# Mutating a nanobody against a TetR-like C-terminal domain

A lysine with a methionine next door marked this site on the tetracyclin repressor-like C-terminal domain-containing protein from Actinomycetes. The structures and binding effects below are a model's educated guesses, and none was measured.

Target: MPRREEPSRGILDPVAKMLRLPFGTPEFIDRIVTGGVNQVGRRTLRMLITTWDAAGGGPFAASALASTGMAKTAETVQSMFIGPVFGPLLKMLGADKVALRASLCASQLVGLGIMRYGIRSEPLHSMPVDALVDAIGPTMQRYLVGDITGDGRRPTQAARGWSSRPT

Starting nanobody: QVQLVESGGGLVQAGGSLRLSCAASGFTFSNYAIRWYRQAPGKEREWVAAILGGTGAAYYADSVKGRFTISRDNAKNTVYLQMNSLKPEDTAVYYCNVIELWGELDSDEYWGQGTQVTVSA

Structure prediction before any mutation:
Amino acid sequence: MPRREEPSRGILDPVAKMLRLPFGTPEFIDRIVTGGVNQVGRRTLRMLITTWDAAGGGPFAASALASTGMAKTAETVQSMFIGPVFGPLLKMLGADKVALRASLCASQLVGLGIMRYGIRSEPLHSMPVDALVDAIGPTMQRYLVGDITGDGRRPTQAARGWSSRPT
Amino acid sequence: QVQLVESGGGLVQAGGSLRLSCAASGFTFSNYAIRWYRQAPGKEREWVAAILGGTGAAYYADSVKGRFTISRDNAKNTVYLQMNSLKPEDTAVYYCNVIELWGELDSDEYWGQGTQVTVSA
Repeated sequence: MPRREEPSRGILDPVAKMLRLPFGTPEFIDRIVTGGVNQVGRRTLRMLITTWDAAGGGPFAASALASTGMAKTAETVQSMFIGPVFGPLLKMLGADKVALRASLCASQLVGLGIMRYGIRSEPLHSMPVDALVDAIGPTMQRYLVGDITGDGRRPTQAARGWSSRPT
Repeated sequence: QVQLVESGGGLVQAGGSLRLSCAASGFTFSNYAIRWYRQAPGKEREWVAAILGGTGAAYYADSVKGRFTISRDNAKNTVYLQMNSLKPEDTAVYYCNVIELWGELDSDEYWGQGTQVTVSA
């Protein structure tokens, strides 16, 4: 029997559609790293927020949260970003502690997504993208390539060796 | 068993060229990145270039962009680093490295033994 065309409607369609965007692909990794290591945190955050704003909140839209629950939505988004996005990105950058850094990055995005789009908490709901990137971008940068243990360990090799910094 | 064999290092005058090879066996490239690192005496090991095994997309450190080209030959399971316009600052031991990108976050990675590149003034 031929299979029926899959229905395009469903309460989880926005989440599934967002997770099938080219975020876990070689092309997405290329777009993030092309701007250089010094901007990787800001670039990643800007691309995600801009995409989610245009998609009406994406996986965190209030209708998606009402049907599937905040915890399940957060778990799904986090696991789809840790392995498919942040893992490969951190490995390309030569980062240490890949699992921890990926989890920290995902936690920041899930927290922001729930507050801005699901709960619609001010000021995060109405904050302009540029302001969010200015406020949170340095934290993402630190998670990706900075010192996250507080024991004075040197930053990842990619962060220091990538940016042939002039004196 | 994954095995990496580097070759092509040597002594060259500034402005010259070398091509490094990293012959790999024991895996298929599609889910892996192949990376070149280098370590100069007294310095930390630094990333130089990477190529996605599946697509062949390549990425470079700013210090080598425009001078170095990473490429692959899937039929030979070999990755190349073409190094042009070499400078004394490029003097280092160059290491080939392979890591699985879309798998466990703490995936095993494999290192070659390194090949010396020396660039004389």

Numbering is sequential along each chain, not by an antibody scheme. Mutations are all in the binder, and each variant was made from and compared with the incumbent, the best design so far.

## p.Ile51Arg + p.Leu52Ile

This CDR2 pair was a far better predicted binder and became the incumbent. Ile52 kept leucine's contacts with target Pro26 and Met92 and added Ile29, perhaps because its branching suited that nonpolar patch. Arg51 only grazed Met92. Binder Ala57 gained a backbone hydrogen bond to target Asp30, while binder Thr55 left Pro26.

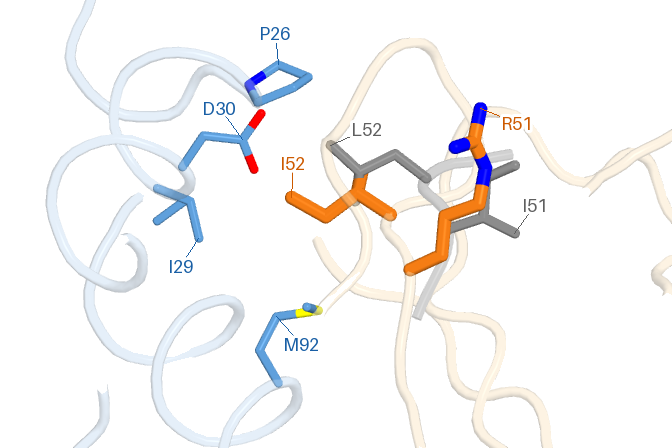
p.Leu52Ile + p.Ile51Arg near target Pro26, Ile29 and Met92, with old side chains gray, new ones orange and target residues blue. Dashes in these pictures mark polar contacts in a single prediction; the text goes by what most predictions agree on, which may be fewer bonds.

## p.Gly56Ser + p.Glu100Trp + p.Leu101Tyr + p.Leu105Met

The variant scored far below the incumbent and could not be placed confidently. In CDR3, Glu100 and Leu101 had made backbone hydrogen bonds to target Lys91, Leu101 had nestled against Pro88 and Met92, and Leu105 against Ile82, Val98 and Ala99. Aromatic rings may have crowded this stretch.

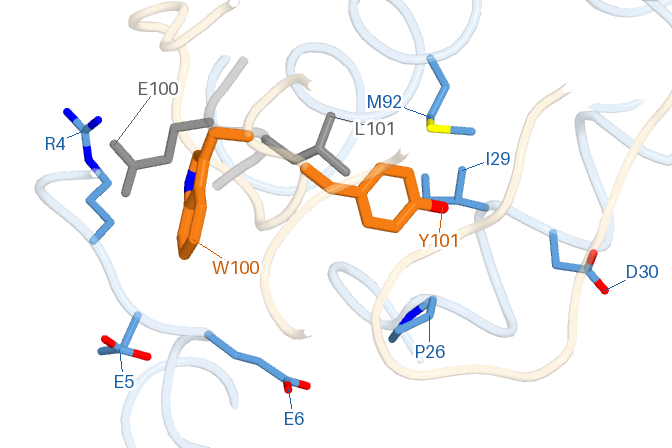
p.Leu101Tyr + p.Glu100Trp with target Pro26, Ile29 and Met92.

## p.Arg35Tyr + p.Thr55Asn

These mutations were predicted to diminish binding sharply, leaving no reliable pose. Arg35 in CDR1 had hydrogen-bonded to the backbone of target Lys91, a reach tyrosine might not reproduce. Thr55 had merely brushed Glu27.

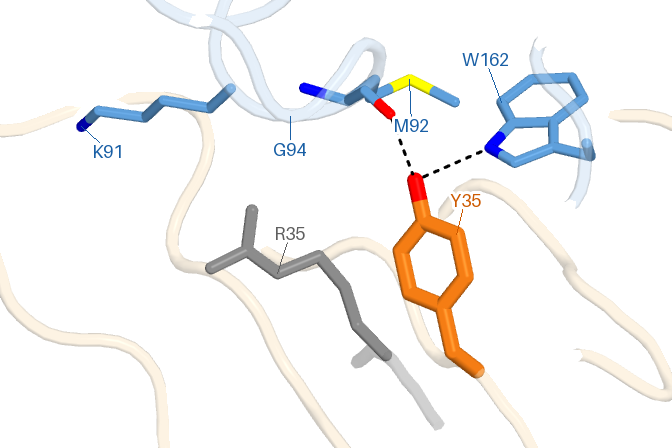
p.Arg35Tyr with target Lys91, Met92 and Gly94.

## p.Ile52Asn + p.Leu101Phe + p.Trp102Leu + p.Gly103Pro

By the model, this variant was much less likely to bind, and its placement was uncertain. It replaced Ile52, Leu101 and Trp102, which together had covered target Pro26, Pro88 and Met92. Proline may also have restricted the CDR3 backbone.

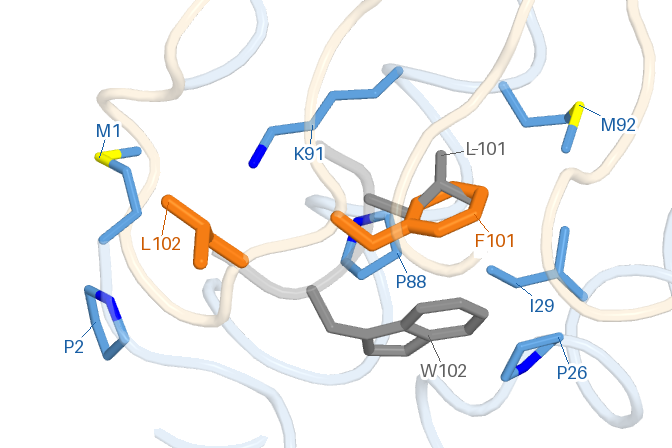
p.Trp102Leu + p.Leu101Phe with target Pro26, Pro88 and Lys91.

## p.Ala50Gly + p.Gly56Tyr + p.Trp102Tyr + p.Gly103Glu

The set was far inferior by the score, with no trustworthy complex. Trp102 had lain across target Gly24 to Pro26 and hydrogen-bonded to the Pro84 backbone, while the other positions had made only glancing contact. Replacing the flexible glycines may have strained the loops.

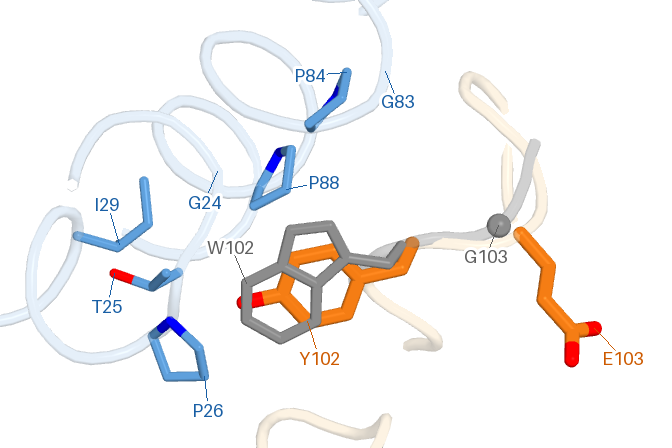
p.Trp102Tyr + p.Gly103Glu with target Gly24, Pro26 and Pro84.

## p.Arg51Pro + p.Ile99Leu

A much poorer predicted binder resulted, without a convincing pose. Ile99 had rested against target Lys91, and leucine branches differently. Alternatively, proline, which lacks a backbone NH, may have disturbed the strand entering CDR2.

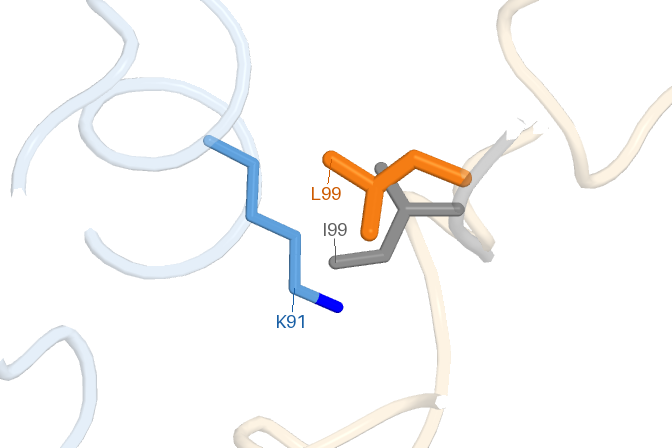
p.Ile99Leu beside target Lys91.

## p.Ile52Val + p.Thr55Phe + p.Ile99Met + p.Leu101Phe

This combination scored far below the incumbent, and the model settled on no pose. Positions 52, 99 and 101, which had contacted target Lys91 or Met92, all stayed hydrophobic, hinting that shape mattered too.

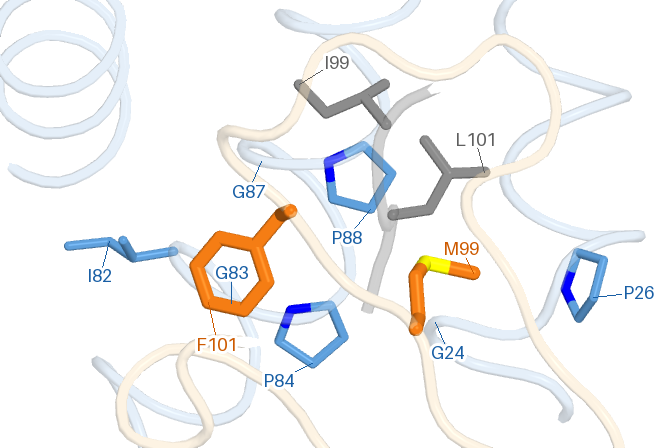
p.Leu101Phe + p.Ile99Met with target Pro26, Pro84 and Pro88.

## p.Ala33Tyr + p.Arg35Asn + p.Ile99Asn + p.Leu101Ile

Predicted binding fell steeply, and no dependable pose emerged. Arg35, Ile99 and Leu101 had all engaged target Lys91, while tyrosine added bulk where Ala33 had skimmed Met92. Any of these changes could have been responsible.

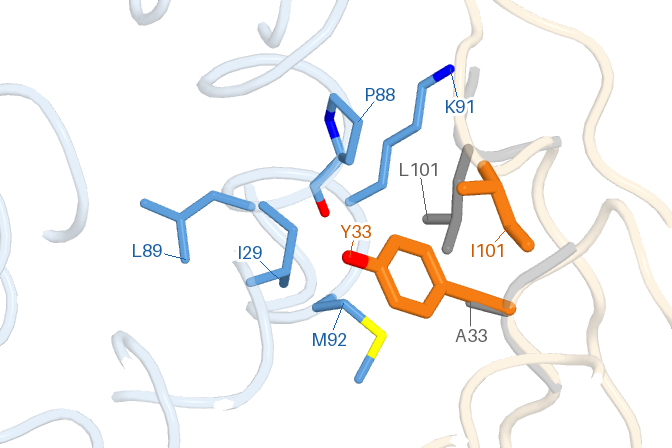
p.Leu101Ile + p.Ala33Tyr, laid onto the earlier pose, with target Pro88, Lys91 and Met92.

## p.Arg35Glu + p.Ala57Ser

The pair was inferior by the score and bound in a different modelled pose. The charge-reversed residue 35 left target Lys91 for Gly36 and a hydrogen bond to the Val37 backbone. Ser57 lost alanine's backbone bond to Asp30 and hardly reached Met92. The new contacts apparently did not compensate.

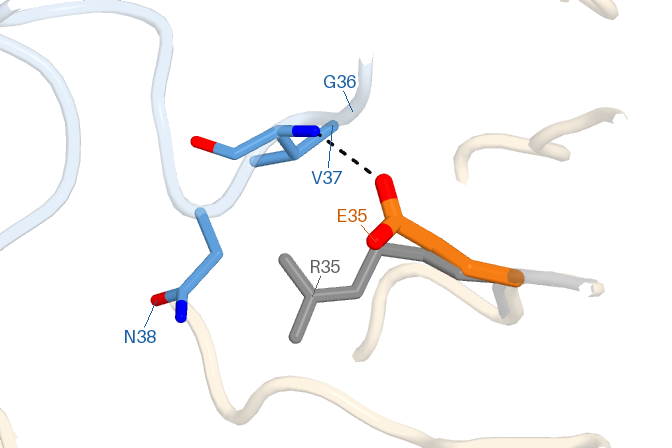
p.Arg35Glu with target Gly36 and Val37, the old binder laid onto the new pose.

## p.Ala57Tyr + p.Tyr59Arg

This variant was less likely to bind, by the model, and its pose shifted. In CDR2, Arg59 hydrogen-bonded to target Thr34 and the Asp30 backbone but gave up tyrosine's packing against Val33, Met92 and Trp162, plausibly a poor trade. Position 57 lost its bond to Asp30, and binder Glu44 its salt bridge to Arg160.

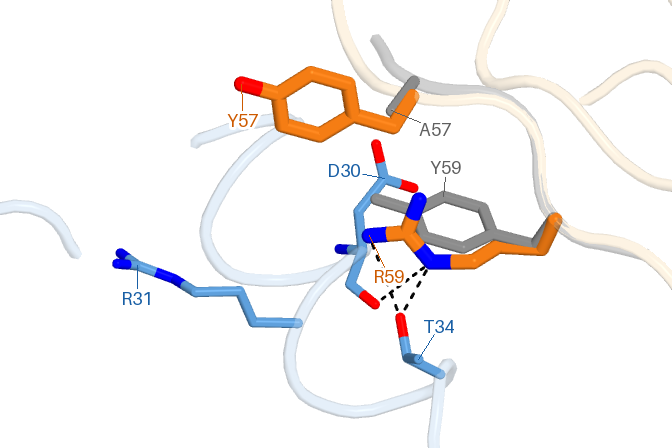
p.Tyr59Arg + p.Ala57Tyr with target Asp30 and Thr34, the old binder laid onto the new pose.

## p.Ile52Asn + p.Tyr59Ile

These mutations were predicted to boost binding greatly and gave the new incumbent. In a shifted pose, Ile59 lay against target Val33, Gly36, Val37 and Met92. Tyrosine's hydrogen bond to Asp30 disappeared, but Asn52 made one while still touching Met92.

Framework Trp47 moved from target Trp162 onto Val37, Leu93 and Gly94, and the Glu44 salt bridge and Ala57 hydrogen bond were lost. The smaller residue 59 may have let this nonpolar surface close up. Asn52 had also appeared in a losing variant, so context evidently mattered.

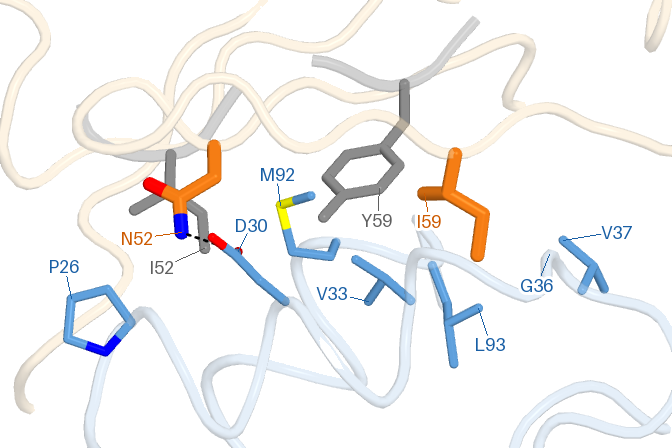
p.Tyr59Ile + p.Ile52Asn with target Asp30, Val33, Val37 and Met92.

## p.Asn52Asp + p.Thr55Trp + p.Ile59Ser + p.Leu101Ala

The result scored far below the incumbent and lacked a credible pose. Asn52 and Thr55 had both hydrogen-bonded to target Asp30, which would probably repel an aspartate. Serine and alanine also removed much of the hydrophobic bulk facing Met92.

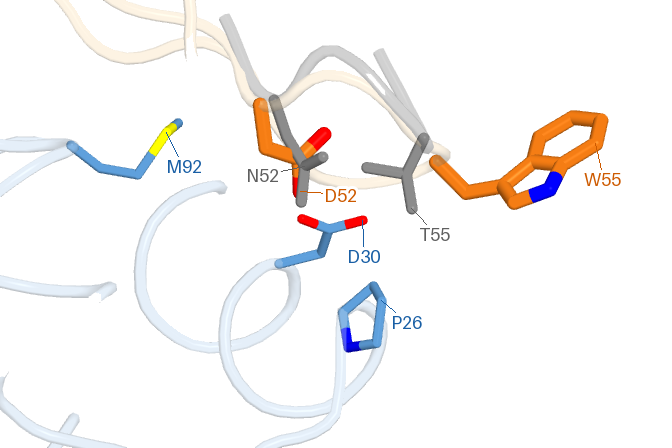
p.Thr55Trp + p.Asn52Asp, laid onto the earlier pose, with target Pro26, Asp30 and Met92.

## p.Arg51Ile + p.Thr55Ser + p.Trp102Ile + p.Glu104Thr

This variant was superior by the score and took over as incumbent. Ser55 kept a hydroxyl bonded to target Asp30, and the restored Ile51 still only brushed Met92. Ile102 surrendered tryptophan's broad contact around Pro26 and Pro88, and Thr104 lost a backbone bond to Lys91, though binder Leu101 regained one as the pose shifted. These contacts do not readily explain the gain.

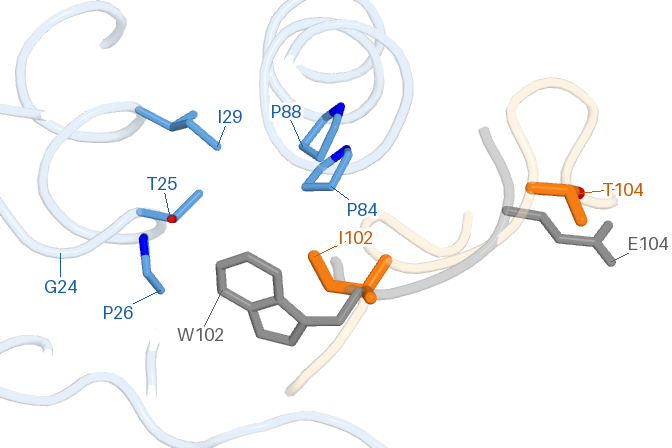
p.Trp102Ile + p.Glu104Thr with target Gly24, Pro26 and Pro88.

## p.Ser30Thr + p.Gly54Ser + p.Ile59Tyr + p.Thr104Gly

The set was a far poorer predicted binder, with a shifted pose. Tyr59 hydrogen-bonded to target Asp30 but lacked isoleucine's contacts with Gly36 and Val37. Binder Trp47, Ala50 and Ala57 also lost packing, which possibly outweighed Ser54 reaching Pro26 and Gly104 bonding to Lys91. Binder position 30 stayed clear of the target.

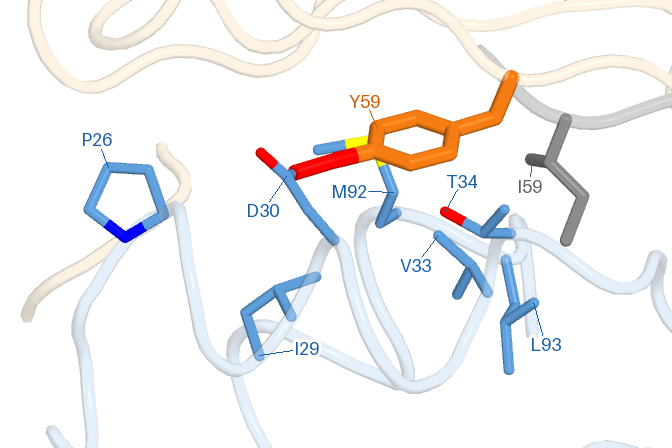
p.Ile59Tyr with target Asp30, Val33 and Met92.

## p.Arg35Asp + p.Ile59Trp

By the model, this pair was far less likely to bind, and its pose was unresolved. Aspartate could not donate arginine's hydrogen bond to the target Lys91 backbone, and tryptophan may have overfilled the space by Val33 and Val37.

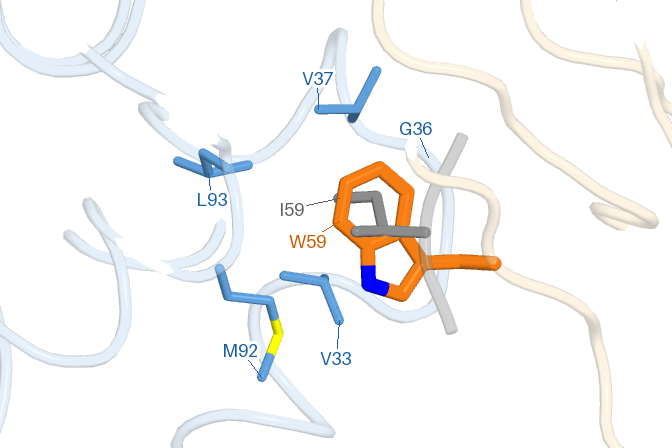
p.Ile59Trp with target Val33, Val37 and Met92.

## What the predictions favor

The best design carried p.Leu52Asn + p.Thr55Ser + p.Tyr59Ile + p.Trp102Ile + p.Glu104Thr. It scored far above the start, with a confidently predicted interface.

Final nanobody: QVQLVESGGGLVQAGGSLRLSCAASGFTFSNYAIRWYRQAPGKEREWVAAINGGSGAAIYADSVKGRFTISRDNAKNTVYLQMNSLKPEDTAVYYCNVIELIGTLDSDEYWGQGTQVTVSA

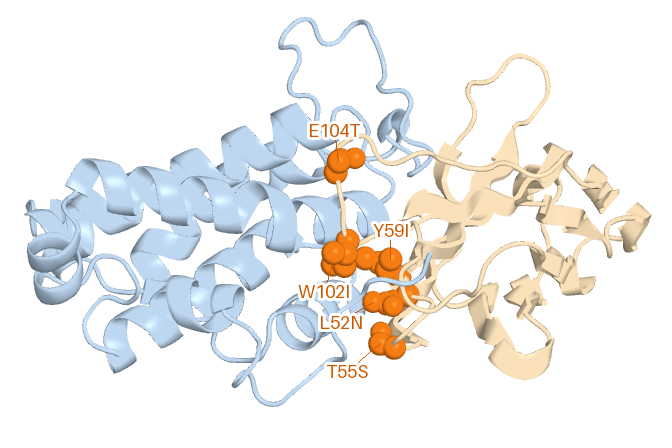
The final complex, target pale blue and binder pale orange, with side chains that differ from the start as orange spheres.

No mutation was tested alone, so individual preferences are inferences. The predictions favor surrounding target Lys91 with hydrogen bonds from binder Arg35, Ser107 and the backbones of Glu100 and Leu101, with Ile99 alongside. They favor covering target Met92 with the compact Ala50, Asn52, Ile59 and Leu101, and the patch around target Val37 with nonpolar Ile59 and Trp47. Target Asp30 appears to suit a small neutral donor such as Ser55.

Every variant replacing Arg35, Ile99 or Leu101 scored worse, so the predictions favor keeping them. They also suggest avoiding bulky or polar replacements for Ile59, an acid facing target Asp30, and prolines at binder positions 51 and 103.